Interviewer: The target is a PEGA domain-containing protein from Streptomyces sp. Go-475.

Target sequence: MKTDRTTHRKSGLISTAAFTTLTFTITGCGGDEQQREYTIPGNLCGTAVDSDTLTPFLPAGRRITVRDKSYSGVKGCQVIVDNQLIFTATQIWLEEGNTTAFVAARQSLDTPDHSAEAGRFRYSGYEAFGKTRGCIDAKYKQELYTIMQASGSKHRDAEAVKRLIISYTKEVEKSSECTEGAL

Starting binder: GMTVLEHIKRELETAPESEKPRIRELIRRIEANPGMTEDEKVEFAFAYFRENGVDLLALRLALQQYFIEH

Modelled complex:
């Protein structure tokens, strides 16, 4: 007694061509659903930003909210698109003698692999850390640092992030946050 | 999510021994003021950090992460 001579299928090269025709059911994705129905901000909570450089990090969507969230010694700015936090810019007073490397080691989601201006700036494709020049709080022995994180963005561009942190840090150096803290 | 006090207590566990007395004092001051909201506790902690200098940098940056998350 024996019974089972099982034949088995040989290959799986089947049926790729027929499903390519389903692509025209997706022809409506020609870009209109990918519009930004909101205006790109020219400043982040009162500090000027390079909006052309920022734009690629901001997703398509209907509504942008720029929210100021600040505490003693820290000024935070959150960019929210359709109830999703996309981008943050932070100014924080930290003890003298710190470095952008130390700040990035604590705050970054991914270790930055780029630096500029002898380590004054450290950045990745979506995060950046800067140290201001001349922003000194003599009472508390502190210096002002900048942090930018596009943690909710899918866009990655290290050269754009470099331009953003450098230009933003220069604007912070001219701000009342810097000059009044330096008194 | 974790409360402000839970974040501070977590940082205390791994803080350098030289920092622990000041972190314990921060905790004591927050606990002595039970009417504070979570945002008021963060503001209180940041004011405490500015006054107490370098040895609290790790805790200060940990609470900045709380700020980003909330």
């Amino acid at each position: 007694m024996k019974t089972d001579r099982t034949t088995h299928r040989k290959s799986g090269l089947i049926s790729t061509a027929a499903f390519t025709t389903l692509t025209f059911t997706i022809t409506g994705c020609g870009g209109d659903e990918q519009q930004r129905e909101y205006t790109i901000p020219g400043n982040l909570c009162g500090t000027a930003v390079d909006s052309d450089t920022l734009t690629p990090f901001l997703p398509a969507g209907r509504r942008i909210t720029v929210r100021d969230k600040s505490y003693s010694g820290v000024k935070g700015c959150q960019v929210i698109v359709d109830n999703q936090l996309i981008f943050t810019a932070t100014q924080i007073w930290l003890e003298e003698g710190n470095t952008t490397a130390f700040v990035a080691a604590r705050q970054s989601l991914d270790t930055p692999d780029h630096s500029a201006e002898a380590g004054r700036f450290r950045y990745s494709g979506y995060e950046a850390f800067g140290k201001t020049r001349g922003c000194i709080d003599a009472k508390y022995k502190q210096e002002l640092y900048t942090i930018m994180q596009a943690s909710g963005s899918k866009h990655r561009d290290a050269e754009a992030v470099k331009r953003l942190i450098i230009s933003y840090t220069k604007e912070v150096e001219k701000s009342s946050e810097c000059t009044e803290g330096a008194l | 999510g974790m409360t402000v006090l839970e974040h501070i207590k977590r940082e205390l566990e791994t803080a350098p021994e030289s920092e622990k007395p000041r972190i314990r004092e921060l905790i004591r001051r927050i606990e002595a003021n039970p009417g504070m909201t979570e945002d008021e506790k963060v503001e209180f902690a940041f004011a405490y950090f500015r006054e107490n200098g370098v040895d609290l940098l790790a805790l200060r940056l940990a609470l900045q992460q709380y700020f980003i998350e909330h």

Designer: All structures and binding outcomes here come from a prediction model, and none is an experimental measurement.

Interviewer: The binder's R50, in helix 3, lies against the target's G73, W93 and Y140, forms a salt bridge with D137 and hydrogen-bonds to Q142. What does R50→Q do?

Designer: Computed binding goes down, and the model cannot place the binder with confidence. Glutamine is shorter and uncharged, so it probably cannot replace the salt bridge.

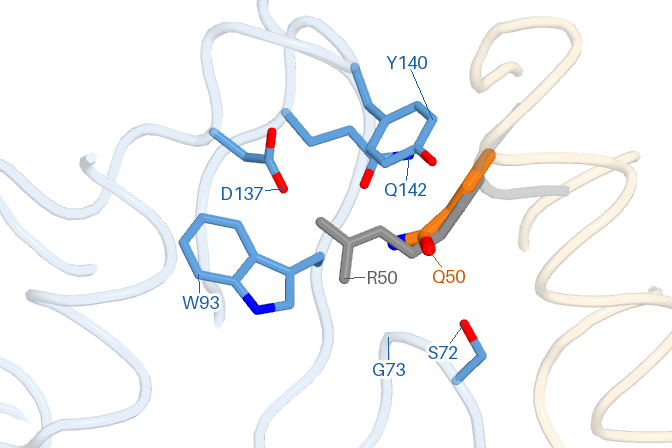
R50→Q overlaid on the parent pose near the target's W93, D137 and Y140, with the old side chain gray, the new one orange and target residues blue. These views use one predicted model apiece and draw its polar contacts as dashes; some don't hold up in repeat predictions, and the text doesn't count them.

Interviewer: And R50→W, at the same site?

Designer: Predicted affinity is lower here too, with no reliable pose. Bulk alone seems a poor substitute for arginine's reach and charge, so R50 stays.

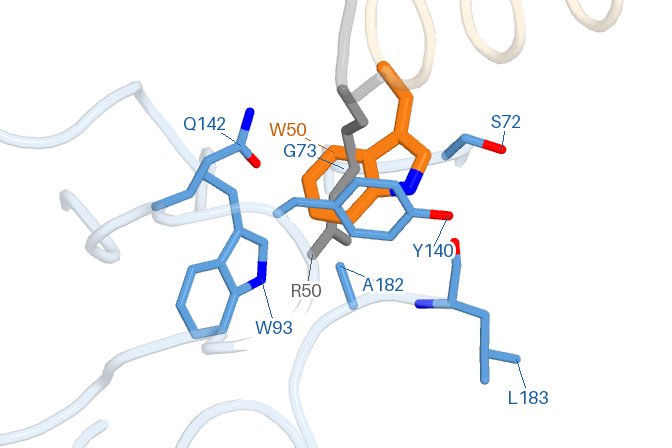
R50→W near the target's W93, Y140 and Q142.

Interviewer: What about F46→R, F67→R and H70→Y together? Both binder phenylalanines touch the target's Y71, F46 also meets S72 and V74, and H70 grazes the target's R67.

Designer: The combination is predicted to be strongly deleterious, and its pose is uncertain. Putting charges on a hydrophobic contact is a plausible cause, but the mutations cannot be separated.

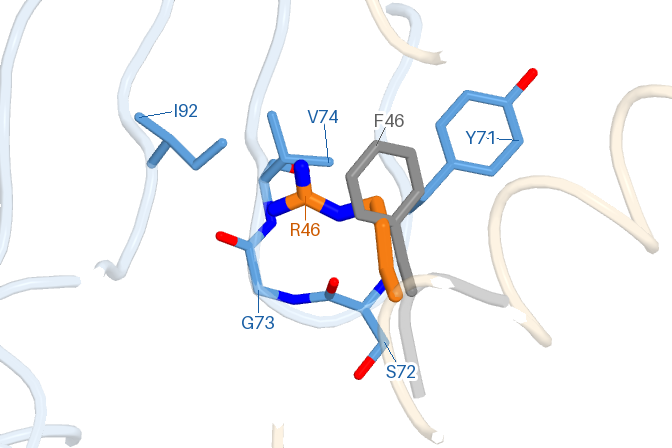
F46→R overlaid on the parent pose beside the target's Y71, S72 and V74.

Interviewer: G53, in a binder loop, only brushes the target's E95. How does G53→H fare?

Designer: It is predicted to be neutral and is not kept. Histidine settles against the target's Y140 while the binder's E51 loses that contact, so the changes may cancel.

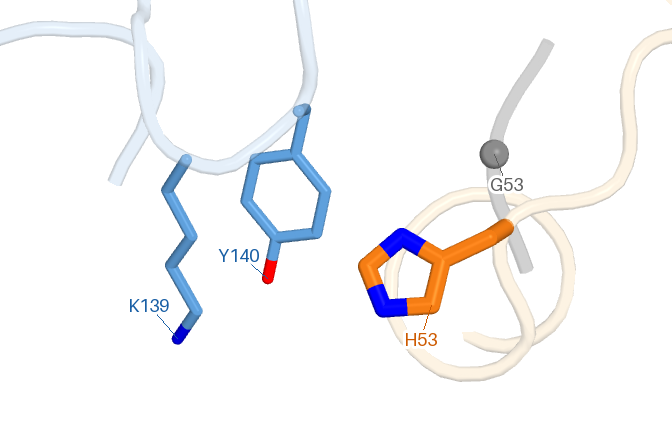
G53→H near the target's K139 and Y140, with the parent overlaid on the new pose.

Interviewer: Take E43→V, L61→Q and Q65→Y. The binder's E43 touches the target's Y71 and hydrogen-bonds to the S72 backbone. In helix 4, L61 rests on the target's Q107, and Q65 has no stable partner.

Designer: Computed binding goes up sharply, and this becomes the parent sequence. V43 still touches Y71, Q61 only skims the target's R106 and Q107, and Y65 remains unengaged. The pose shifts, giving the binder's D55 a salt bridge with R106 and bringing its L56 onto the target's G73 and I92. That repositioning may explain the gain, though no single mutation can be credited.

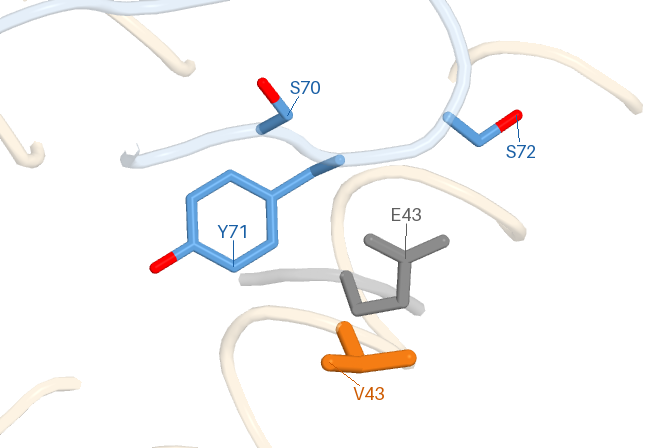
E43→V beside the target's S70, Y71 and S72.

Interviewer: The binder's E17, in helix 2, makes no lasting target contact. What happens with E17→P?

Designer: Predicted affinity is much lower, and no dependable pose emerges. Contacts don't explain this; proline may disturb the binder's own helix.

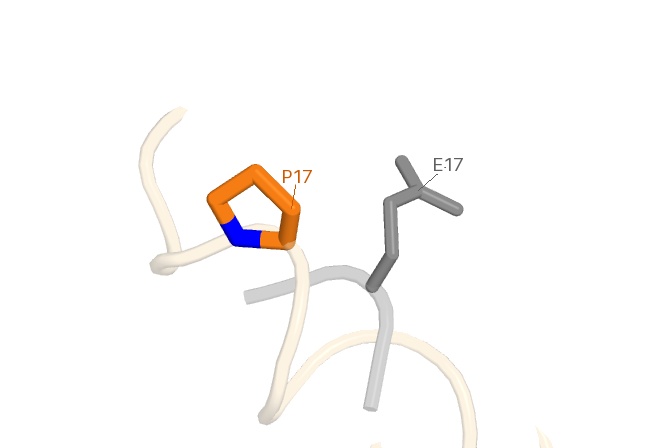
E17→P, with no target residue close enough to draw.

Interviewer: Consider L57→A, F67→M and I68→V, all in helix 4. L57 nestles among the target's I92, L94, F102, V103 and Q107. F67 touches its Y71 and makes a backbone hydrogen bond with Q78, while I68 meets its L85.

Designer: Computed binding falls steeply, leaving the placement unclear. Trimming several hydrophobic side chains probably removes too much packing, although each one's share is unknown.

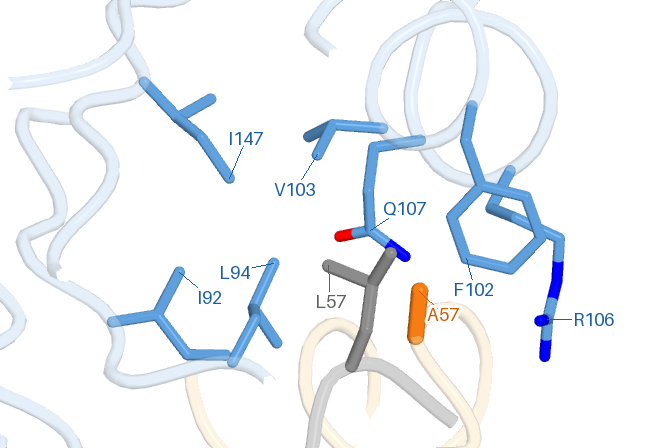
L57→A overlaid on the parent pose among the target's I92, L94, F102 and V103.

Interviewer: How about F46→W, A47→S and R50→A in helix 3? F46 contacts the target's Y71 and V74, A47 grazes its S72, and R50 retains its original partners, including D137.

Designer: Together they are predicted to be highly deleterious, with no trustworthy pose. Losing arginine fits the earlier results at position 50, but the other mutations may contribute.

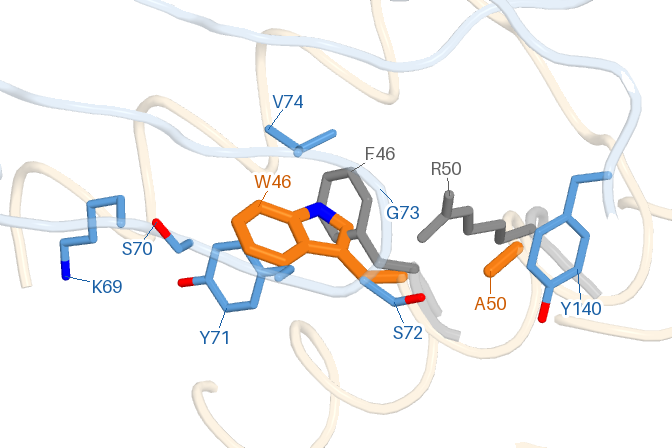
R50→A and F46→W overlaid on the parent pose near the target's Y71, V74 and Y140.

Interviewer: In helix 1, the binder's E11 forms a salt bridge with the target's R106. What does E11→P do?

Designer: Predicted affinity drops a long way, and the binding arrangement is uncertain. Proline removes the charge and lacks the backbone NH used in helical hydrogen bonds; either could matter.

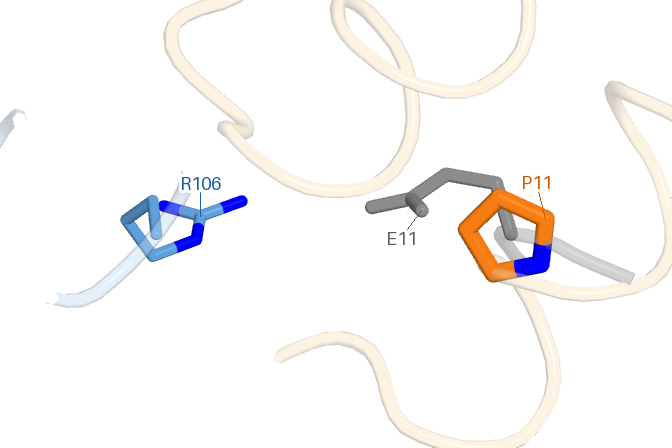
E11→P overlaid on the parent pose near the target's R106.

Interviewer: The binder's R60, in helix 4, hydrogen-bonds to the target's T90, Q107 and Q149 and lies against T90, I92 and I147. What about R60→W?

Designer: This is predicted to be beneficial, and it joins the parent sequence. Tryptophan covers the target's K69, V74, G76 and T90. Small residues on these strands, especially glycine, probably leave room for a broad ring to bury surface.

Nearby, the binder's Q61 gains a hydrogen bond to the target's R106 backbone, and I68 a backbone bond with the target's R67. The binder's F67 reaches K69 but loses its bond to Q78, and L57 leaves the target's F102.

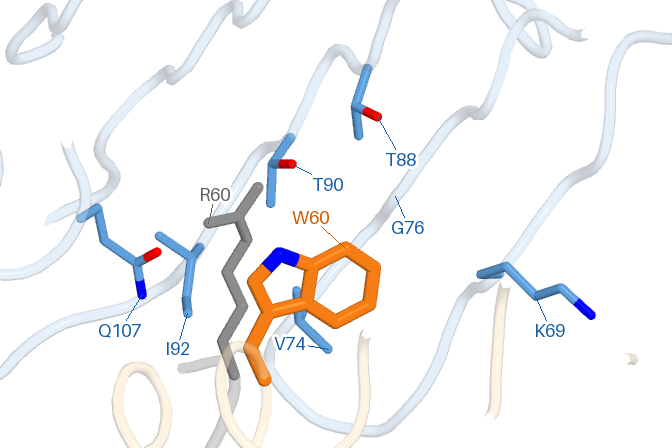
R60→W against the target's K69, V74, G76 and T90.

Interviewer: L56, also in helix 4, sits on the target's G73 and I92. And L56→A?

Designer: Computed binding goes down. Alanine hardly reaches I92 and loses G73, so it likely leaves this patch underfilled, even though the binder's D55 picks up the target's F102.

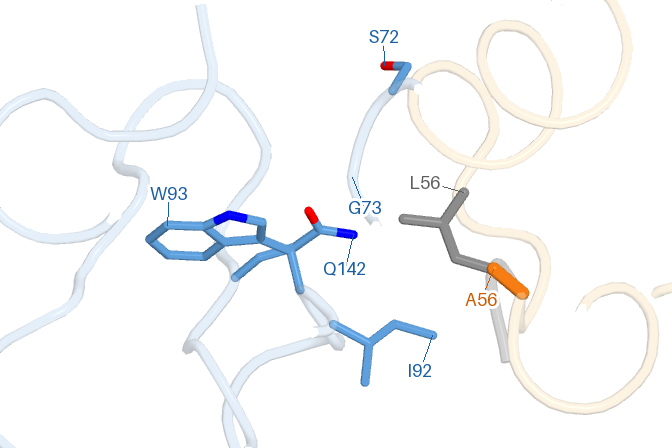
L56→A near the target's G73, I92 and W93.

Interviewer: What if F46→L is made alone, where the binder's ring meets the target's Y71 and V74?

Designer: Predicted affinity is lower. Leucine keeps Y71 but loses V74, suggesting that phenylalanine spans them better. The binder's W60 gains contact with Y71, while its Q61 loses the bond to the target's R106 backbone.

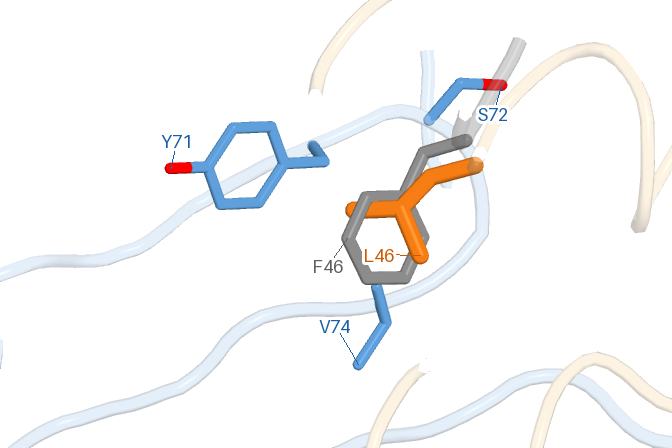
F46→L beside the target's Y71, S72 and V74.

Interviewer: And the same swap at F67→L? That binder ring lies against the target's K69 and Y71.

Designer: Here computed binding goes up, making this the parent sequence. Leucine retains Y71, and its backbone hydrogen-bonds to the target's R67. Positions 60 and 67 both lose the target's K69, and L57 loses the target's V103. The smaller side chain may let the end of helix 4 sit more comfortably against the strand.

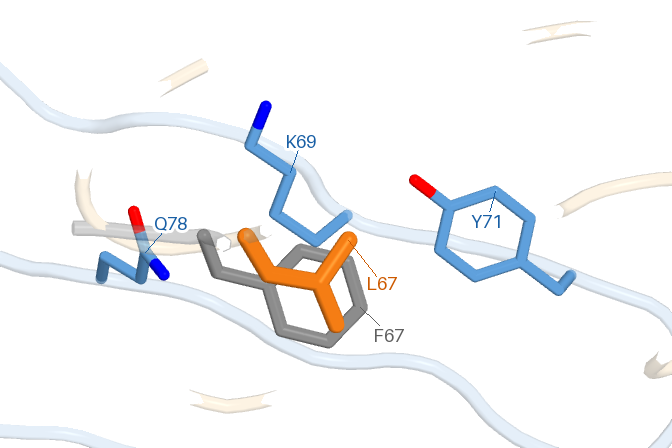
F67→L near the target's K69, Y71 and Q78.

Interviewer: In this parent, the binder's L56 touches the target's G73, I92 and W93. How does L56→A behave now?

Designer: It is again predicted to be deleterious. Alanine holds only I92, presumably being too short for the rest. The binder's D55 loses its salt bridge with the target's R106, and Q61 its hydrogen bond to the target's Q107. New contacts, including the binder's E19 pairing with R106, apparently don't compensate.

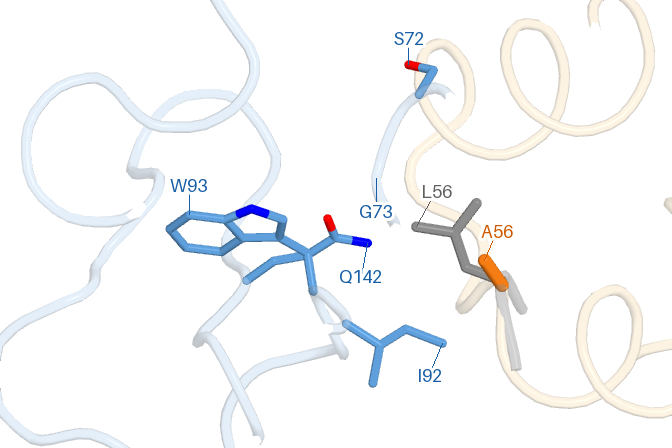
L56→A in the updated parent, near the target's G73, I92 and W93.

Interviewer: The binder's V43 leans on the target's Y71. What does reverting it, V43→E, do?

Designer: Predicted affinity is about the same, so V43 stays. Glutamate touches Y71 and restores the hydrogen bond to the target's S72 backbone. Either residue seems to serve, which suggests that valine was not the main source of the earlier gain.

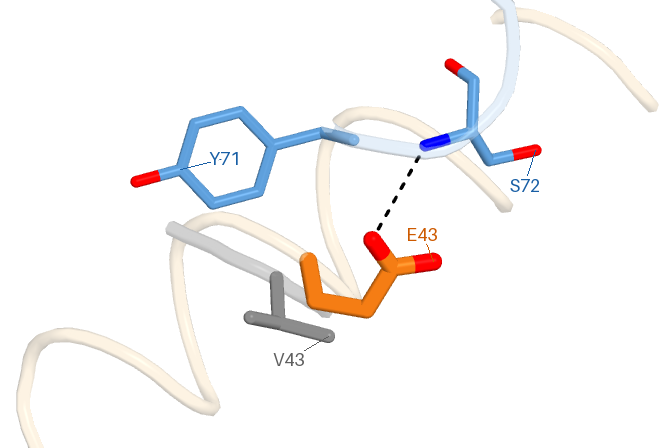
V43→E beside the target's Y71 and S72.

Interviewer: What about P16→G, L56→A and A58→G? The binder's loop residue P16 has no steady partner, L56 covers the target's G73, I92 and W93, and A58 grazes its R106.

Designer: Computed binding declines. A56 merely skims the target's I92 and L94, and the glycines add no contacts. The binder's L57 gains the target's V103 and Q107, but Q61 loses its bond to Q107. Shortening L56 could suffice to explain the result, though glycine may also loosen the fold.

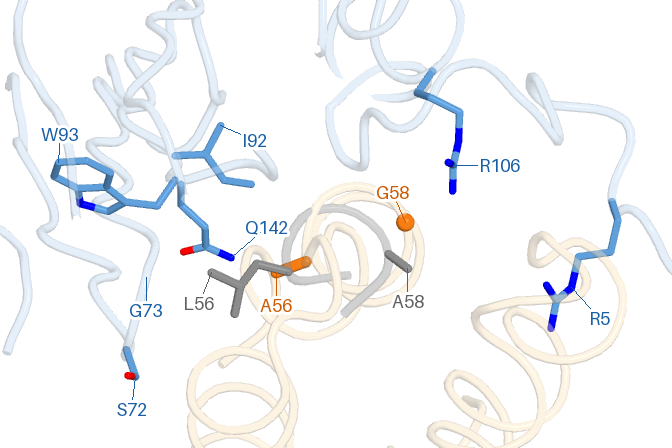
L56→A and A58→G near the target's I92, W93 and R106.

Interviewer: Now V43→E, D55→N and I68→L. V43 touches the target's Y71, the loop residue D55 pairs with its R106, and I68 contacts its L85 and makes a backbone bond with its R67.

Designer: The variant is predicted to be deleterious. E43 and L68 keep those contacts, but N55 only brushes the target's L94, F102 and R106, and the binder's Q61 again loses its bond to Q107. The missing salt bridge is the likeliest cause, although D55→N is not isolated.

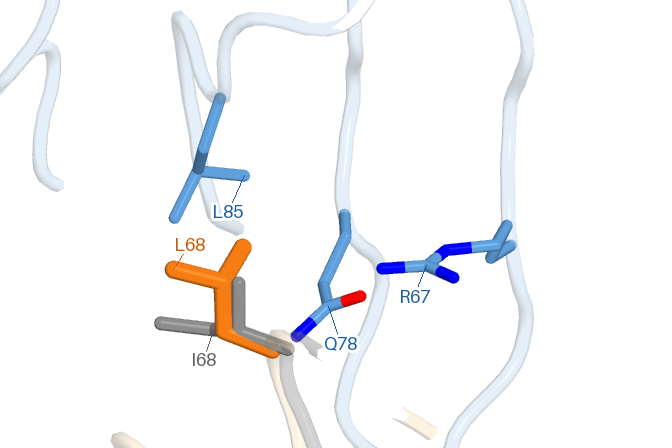
I68→L beside the target's R67, Q78 and L85.

Interviewer: The binder's D39, in helix 3, has no consistent target contact. What does D39→E change?

Designer: Computed binding is essentially unchanged, and the mutation is not kept. The longer side chain touches and hydrogen-bonds to the target's Y71, but such a bond may merely replace one with water.

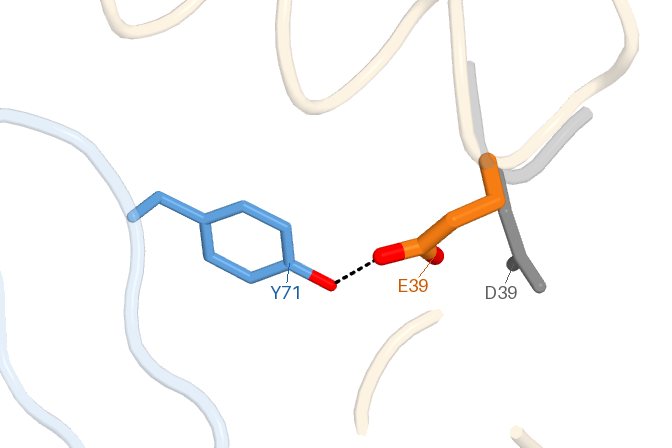
D39→E beside the target's Y71.

Interviewer: Which design comes out best overall?

Designer: The one carrying E43→V, R60→W, L61→Q, Q65→Y and F67→L. Its predicted affinity is far higher than the starting binder's, and its interface is modelled confidently.

Final binder: GMTVLEHIKRELETAPESEKPRIRELIRRIEANPGMTEDEKVVFAFAYFRENGVDLLALWQALQYYLIEH

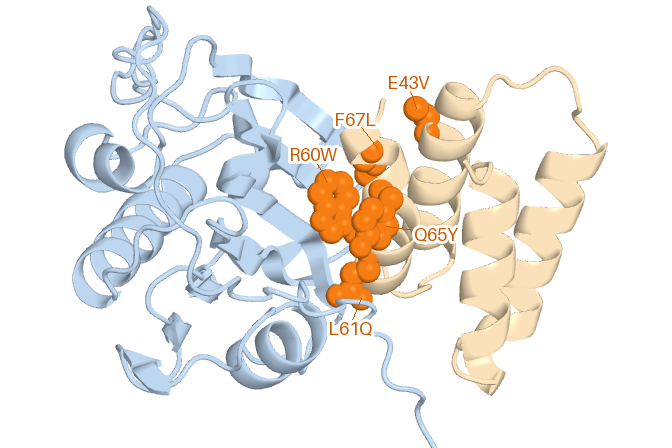
The final complex, with the target pale blue, the binder pale orange and side chains that differ from the start as orange spheres.

Interviewer: So what does this target want from a binder?

Designer: The predictions favor hydrophobic packing from helices 3 and 4, supported by well-placed charges. Around the target's Y71 and V74, they prefer phenylalanine at binder position 46 and leucine at 67, while 43 accepts valine or glutamate. Tryptophan suits position 60, over the target's G76 and T90. Position 56 wants leucine's reach toward the target's G73, I92 and W93. The binder's L57 and I68 add packing on the target's I92 and L85, though neither is changed alone.

Among polar residues, the predictions favor arginine at 50, opposite the target's D137. Less certainly, they favor aspartate at 55 and glutamine at 61, facing its R106 and Q107. They argue against replacing the binder's R50, shrinking its F46 or L56, and putting proline at helical positions 11 or 17, even where the residue has no steady contact with the target.